# Substitutions in an antibody Fv against an HPr family phosphocarrier protein

Target, an HPr family phosphocarrier protein from Bacillota: MIKQNIKFLTTGQFLTFSHTCKNLSSDVRIQDLENHNRVDINGKDLSELATIQLGLPFLLVIHGEDEKMARRMLKKYCA

Starting Fv, with heavy (H:) and light (L:) chains each numbered sequentially: VH: QITLKESGPTLVKPTQTLTLTCTFSGFSLSTFAYAVSWIRQPPGKALEWLASILTEDVKFYNPSLKSRLTVTKDTSKNQVVLTMTNMDPVDTATYYCARLSESGLDYWGQGTLVTVSS VL: DIQMTQSPSSLSTSVGDRVTITCRASQDIFSAFAWYQQKPGKAPKLLIYDASKLQSGVASRFSGSGSGTDFTFTISSLQPEDVATYFCQQLFGHPLTFGQGTKLEIK

Backbone model:
């Protein structure tokens, strides 16, 4: 299981992020940093991603067989 | 090669509904990496974003125009359709469709001038 | 709405000159920002994305810098084919908004 801070700046990033996640076998979740019960978003679901407030940090949670590759492919959103 | 092209009427009367079609090639909305946006430019004035339609029918509209705008897609035909109701002479503009990617609006159609007059 | 204020509105310079155009956002937009070129009668062309990244196929004399609220576009050495209107765009908030443009001409 991999956990990392993530932030989105544009809706175009939601497109590319969701596209990348759909090609992964890992479960990819976007959660709030402090209260994981308020935000729990499927990274493979663009309509859920579109509800995220741009510019705020969230927690990226990756779990699965390809989770190391997934972290590398999603790293650009975690700066 | 990525291309987009706007088609539809070039002259509409006040109160009529404008329907524009964006036909594109070289990419697909089914790949989930791209969206199509509509932007207009009144003669000699700034660009104004109207709407974006993403894959999975996720849509965004300019709040100031939302009640007048509808955007739909036909992924199998590589088409996006914009409908704008209750046209007025102030809506006279060149209407563009453009591809939205992570890089922004990276490919644009040539635009179509729509004149609204009696 | 996020306002984009672009300066100057027009500019006339000589071939080979350095050109600088600025754009200010009414709030922090981080780097969710782009520059476009529009020649008369033509569609806009993306030049710079993420505030500073050069789009593929764009000449290296074009550059962008800035983050937050203040952004700068530079042409290091003006060429005759660079006569156009240049405008900025924020991609951080809806509605997406554009600067009013800078008309660039050669003396």

All structures and outcomes here are computed predictions, and none has been checked by experiment.

## L:L91→T

Problem: Is the L:L91→T candidate predicted to bind worse than the starting design?

Solution: Yes, far worse. In CDR-L3, L:L91 rests against target T10, whereas with threonine the complex cannot be modelled reliably. The shorter, more polar side chain may remove useful nonpolar packing. The starting sequence remains the working design.

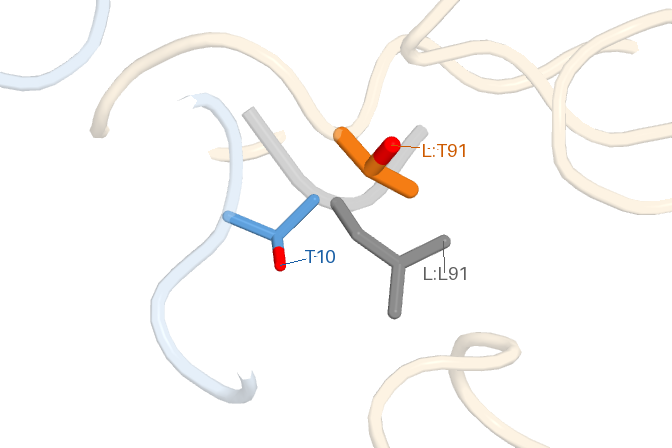
L:L91→T beside target T10, with the old side chain in gray, the new one in orange and the target in blue. Each close-up shows one of several predicted models, with close polar atoms joined by dashes; a bond that most other predictions lack is treated as absent in the text.

## H:A33→P

Problem: What is the expected binding outcome of H:A33→P relative to the working design?

Solution: Binding is likely improved. Alanine at this CDR-H1 position meets only target H19, while proline also reaches target L15 and T16. Its ring plausibly fits more fully against that helix. Elsewhere, H:E102 gains contact with target G12, and L:L91 loses its packing against target T10. H:A33→P is carried forward.

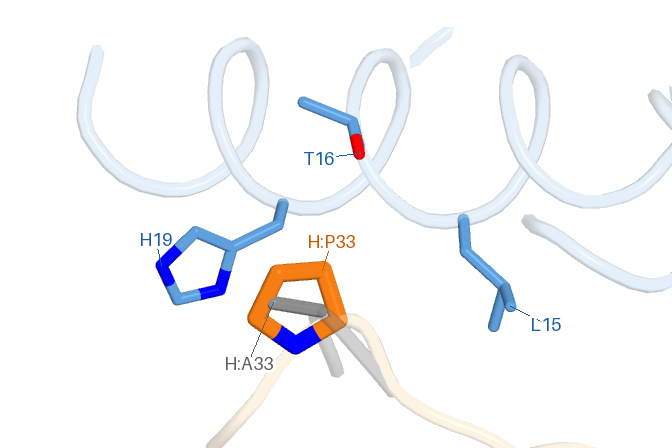
H:A33→P with target L15, T16 and H19.

## H:E102→D

Problem: The budget covers only candidates predicted to improve binding. Does H:E102→D qualify?

Solution: It does not; predicted binding goes down. In CDR-H3, H:E102 lies against target G12, Q13 and T16, hydrogen-bonds to T16 and Y77, and forms a salt bridge with K76. Aspartate keeps only the packing against target T16. It has the same charge but is a methylene shorter, which suggests that reach matters. Glutamate stays.

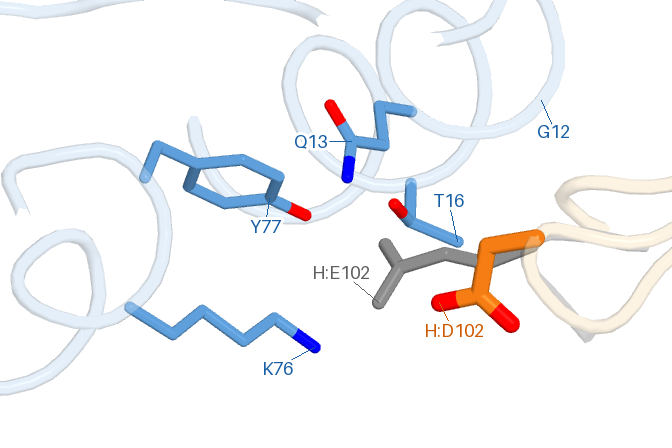
H:E102→D with target G12, Q13, T16, K76 and Y77.

## H:E102→F

Problem: Would you expect H:E102→F to help the antibody engage the target?

Solution: No, it is expected to hinder engagement severely. No dependable binding arrangement emerges. Phenylalanine can reproduce neither glutamate's salt bridge to target K76 nor its hydrogen bonds to target T16 and Y77, and the ring may also be too bulky. The substitution is dropped.

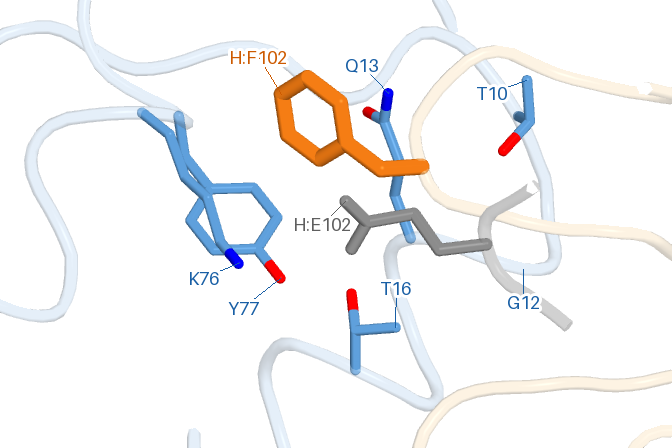
H:E102→F with target T10, G12, Q13, T16, K76 and Y77.

## H:E102→N

Problem: Is the H:E102→N candidate predicted to bind the target worse?

Solution: Yes, much worse, and its placement on the target is uncertain. Asparagine can form hydrogen bonds, but it lacks both glutamate's length and the charge that pairs with target K76. The similarly sized aspartate suffers less, so negative charge probably counts alongside reach. The working design keeps H:E102.

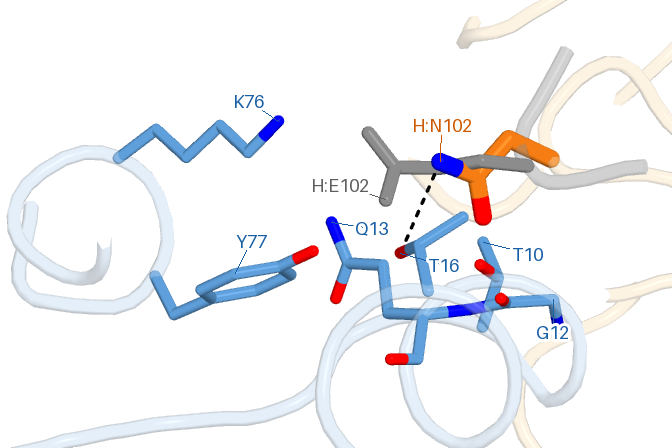
H:E102→N with target T10, G12, Q13, T16, K76 and Y77.

## H:F60→Y

Problem: How is H:F60→Y expected to bind compared with the working design?

Solution: It likely binds better. Both rings at this CDR-H2 position sit against target T11, and the added hydroxyl makes no evident bond of its own. Nearby, H:E56 gains a hydrogen bond to the backbone of target S47, so the benefit may come indirectly from how the loop settles. H:F60→Y joins H:A33→P in the working design.

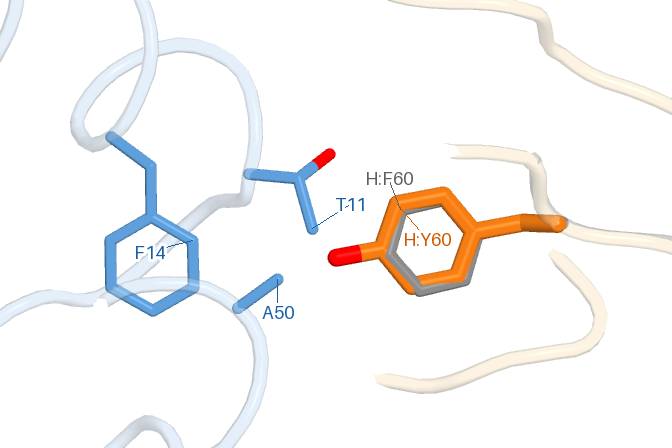
H:F60→Y with target T11, F14 and A50.

## H:L54→Y

Problem: If only predicted improvements earn a place in the budget, does H:L54→Y qualify?

Solution: It does not; predicted binding falls sharply. H:L54 in CDR-H2 nestles against target L15 and L46, a nonpolar patch well matched to leucine. With tyrosine there is no trustworthy model of the complex. Its larger, hydroxyl-tipped ring probably fits that patch poorly, and leucine is retained.

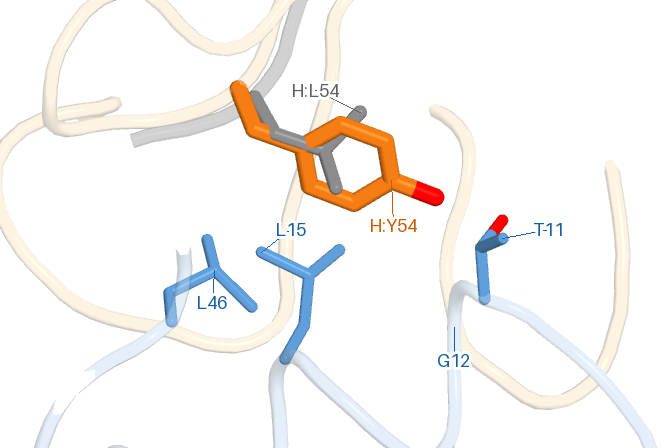
H:L54→Y overlaid on the earlier design's pose, with target T11, G12, L15 and L46.

## H:E102→L

Problem: Should H:E102→L help this binder engage the target?

Solution: No, it is predicted to be a major hindrance. In the current working design, H:E102 lies along target G12, Q13, T16 and Y77, with a salt bridge to K76 and a hydrogen bond to Y77. Leucine leaves the binding geometry unresolved. Nonpolar bulk seems unable to replace the carboxylate, even in a side chain smaller than phenylalanine. The candidate is set aside.

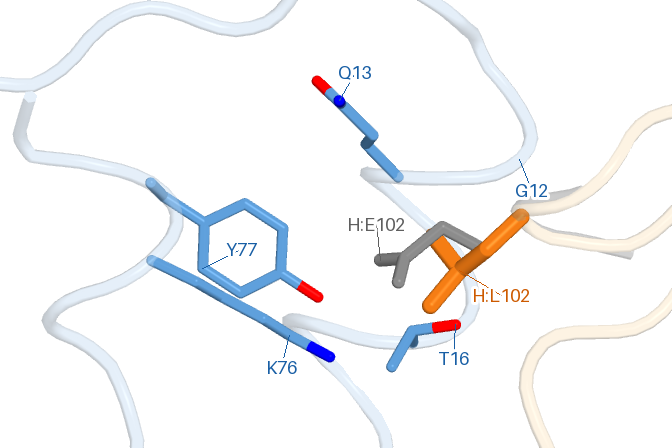
H:E102→L overlaid on the earlier design's pose, with target G12, Q13, T16, K76 and Y77.

## H:F32→G

Problem: Is H:F32→G going to weaken predicted binding?

Solution: No, predicted binding improves. H:F32 in CDR-H1 leans on target K22 in the starting design, but in the working design it only grazes target H19, as does glycine. With the substitution, H:T31 recovers a backbone hydrogen bond to target H19 that is also seen at the start. Removing an underused ring and freeing the backbone may let the loop adopt that geometry. H:F32→G is carried forward with H:A33→P/H:F60→Y.

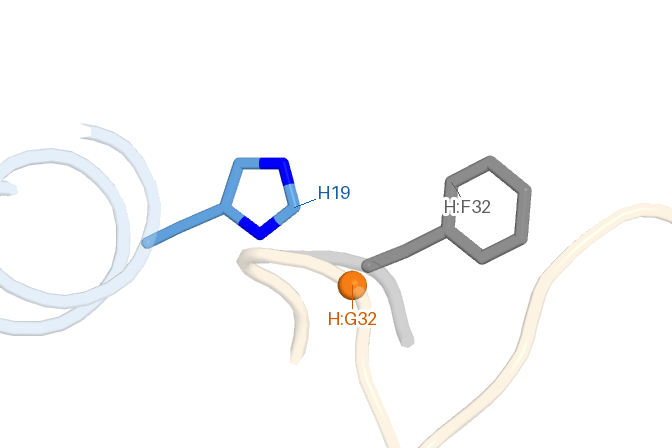
H:F32→G with target H19.

## L:F92→E

Problem: What binding outcome is expected for L:F92→E against the working design?

Solution: Binding is likely impaired. L:F92 in CDR-L3 covers target L9, L54 and G55, while glutamate reaches only target L54. A charged group is presumably a poor partner for this largely nonpolar surface. Meanwhile, H:E102 gains a hydrogen bond to target T16 and loses its packing against target Y77. Phenylalanine stays.

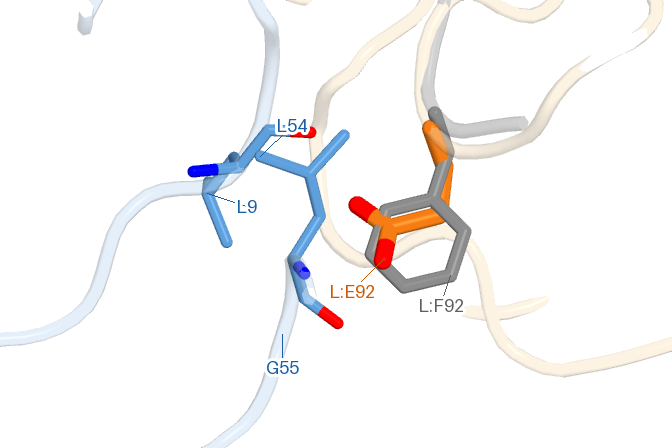
L:F92→E with target L9, L54 and G55.

## H:L100→I

Problem: Does H:L100→I qualify for a budget reserved for better predicted binders?

Solution: It does not; computed binding declines. H:L100 in CDR-H3 only brushes target T11 and L15, and isoleucine keeps just the faint contact with L15. H:E102 also loses contact with target G12 while gaining a hydrogen bond to target T16. Branching closer to the backbone may shift the loop, but these small changes do not clearly explain the result. Leucine is kept.

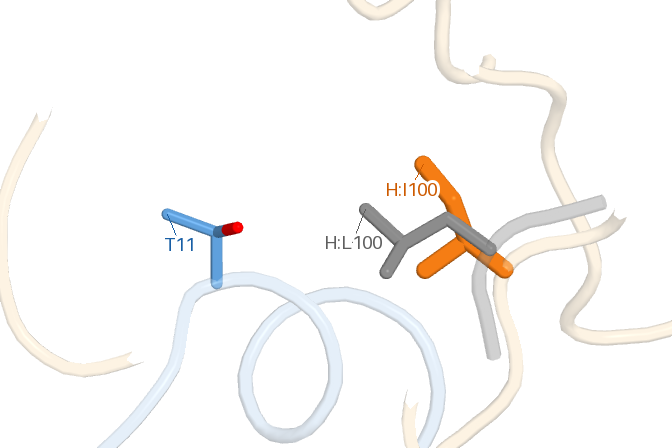
H:L100→I with target T11.

## L:A32→I

Problem: Would you expect L:A32→I to aid engagement?

Solution: No, modelled engagement suffers greatly. The methyl group of L:A32 in CDR-L1 sits against target L9, and the isoleucine candidate cannot be placed with confidence. Although isoleucine is also nonpolar, there may be too little room for its branched side chain. The working design is unchanged.

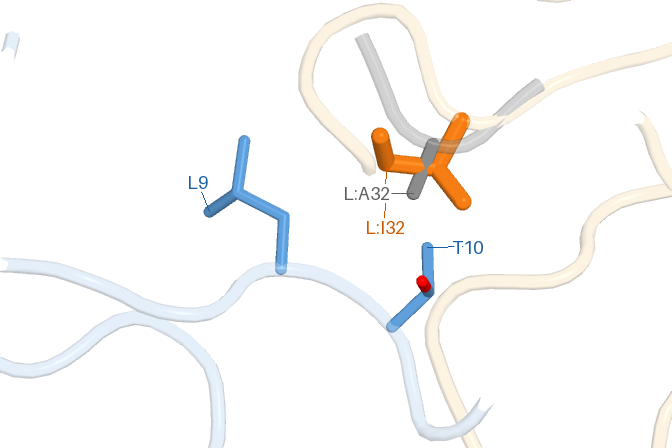
L:A32→I with target L9 and T10.

## H:Y60→W

Problem: Is the H:Y60→W candidate predicted to bind worse?

Solution: No, about equally. Tryptophan keeps tyrosine's contact with target T11 and extends to target A50. H:V58 also reaches target A50, and H:A35 meets target L15. However, H:E56 loses its salt bridge to target K22 and its hydrogen bond to the backbone of target L46, while escaping the like charge of target D45. The gains and losses plausibly cancel, and H:Y60 stays.

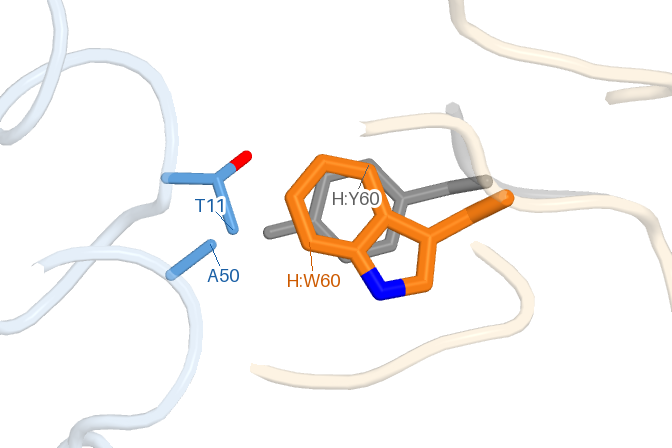
H:Y60→W with target T11 and A50.

## H:E102→D in the H:F32→G/H:A33→P/H:F60→Y background

Problem: What is the expected outcome of H:E102→D relative to the present working design?

Solution: Binding is likely impaired here too. This time aspartate preserves the salt bridge to target K76 and the packing against Q13 and T16. It loses glutamate's contact with target G12 and both the packing and the hydrogen bond with target Y77. Charge pairing alone therefore seems insufficient, and the longer glutamate remains.

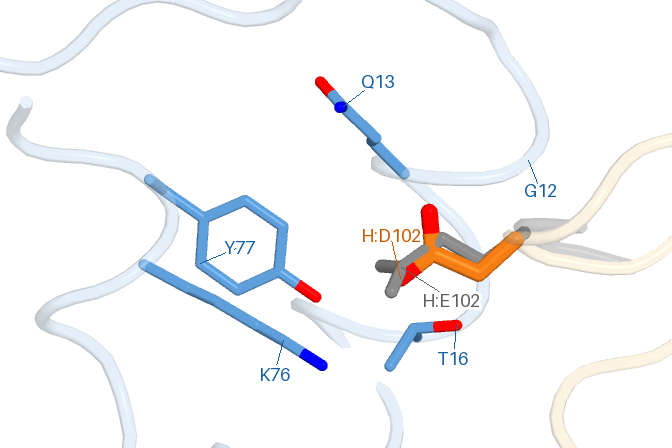
H:E102→D with target G12, Q13, T16, K76 and Y77.

## L:A32→Y

Problem: With funds only for predicted gains in binding, does L:A32→Y make the cut?

Solution: It does not; predicted binding drops steeply. Where alanine fits against target L9, tyrosine yields no credible bound arrangement. Isoleucine and tyrosine differ chemically but are both much larger than alanine, so crowding is the simplest inference. L:A32 is retained.

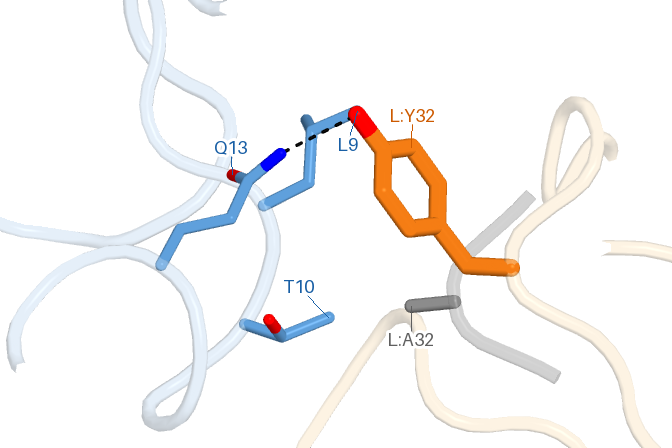
L:A32→Y with target L9, T10 and Q13.

## H:S101→T

Problem: Would you expect H:S101→T to help the Fv engage the target?

Solution: No, predicted engagement seems unaffected. Serine and threonine at this CDR-H3 position both make only glancing contact with target G12, so the extra methyl group apparently has little to act on. The working design keeps serine.

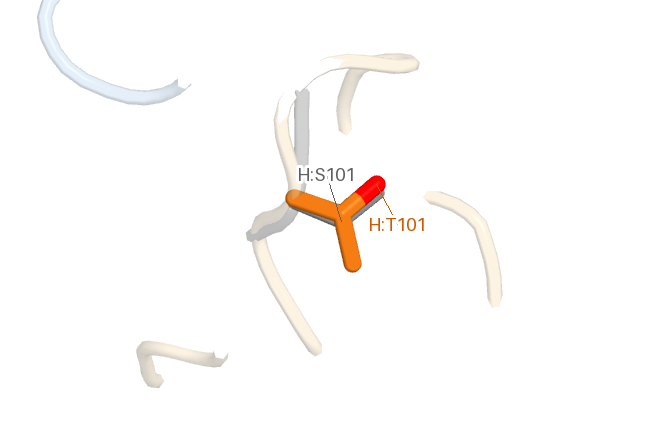
H:S101→T, with no target residue near enough to be drawn.

## The final design: H:F32→G/H:A33→P/H:F60→Y

The best design overall, predicted to bind far better than the start, is: VH: QITLKESGPTLVKPTQTLTLTCTFSGFSLSTGPYAVSWIRQPPGKALEWLASILTEDVKYYNPSLKSRLTVTKDTSKNQVVLTMTNMDPVDTATYYCARLSESGLDYWGQGTLVTVSS VL: DIQMTQSPSSLSTSVGDRVTITCRASQDIFSAFAWYQQKPGKAPKLLIYDASKLQSGVASRFSGSGSGTDFTFTISSLQPEDVATYFCQQLFGHPLTFGQGTKLEIK

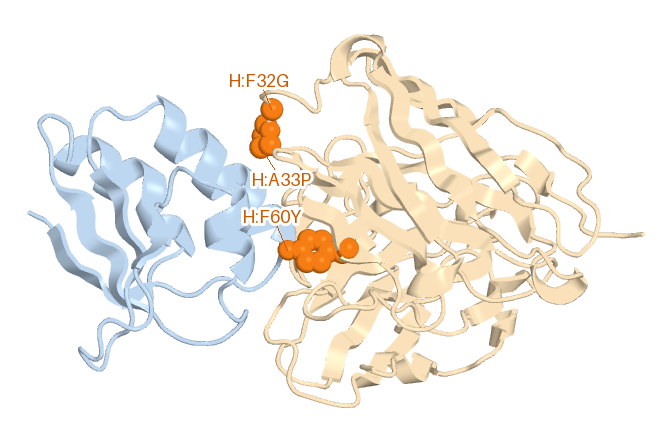
The whole final complex, with the target in pale blue, the binder in pale orange and the side chains that differ from the start as orange spheres.

## What this target wants from a binder

The predictions favor glutamate at H:102, apparently because it has both the charge to pair with target K76 and the length to reach target Y77. Aspartate is worse, and every uncharged replacement tried is far worse.

Along the target helix bearing L15, T16 and H19, they favor proline at H:33 with glycine at H:32, beside the backbone hydrogen bond from H:T31. In CDR-H2, they favor leucine at H:54 against target L15 and L46, and tyrosine or tryptophan at H:60 against target T11. H:E56, H:V58 and L:F30 also line the modelled interface, though no candidate varies them.

On the light chain, the predictions favor nonpolar side chains of suitable size around target L9: small at L:32 and aromatic at L:92. Leucine is preferred to threonine at L:91, a comparison made only in the starting design.

The changes to avoid are added bulk at L:32 or H:54, a negative charge at L:92, isoleucine at H:100, and any loss of length or charge at H:102. Extra packing need not improve predicted binding when it comes at the cost of polar interactions nearby.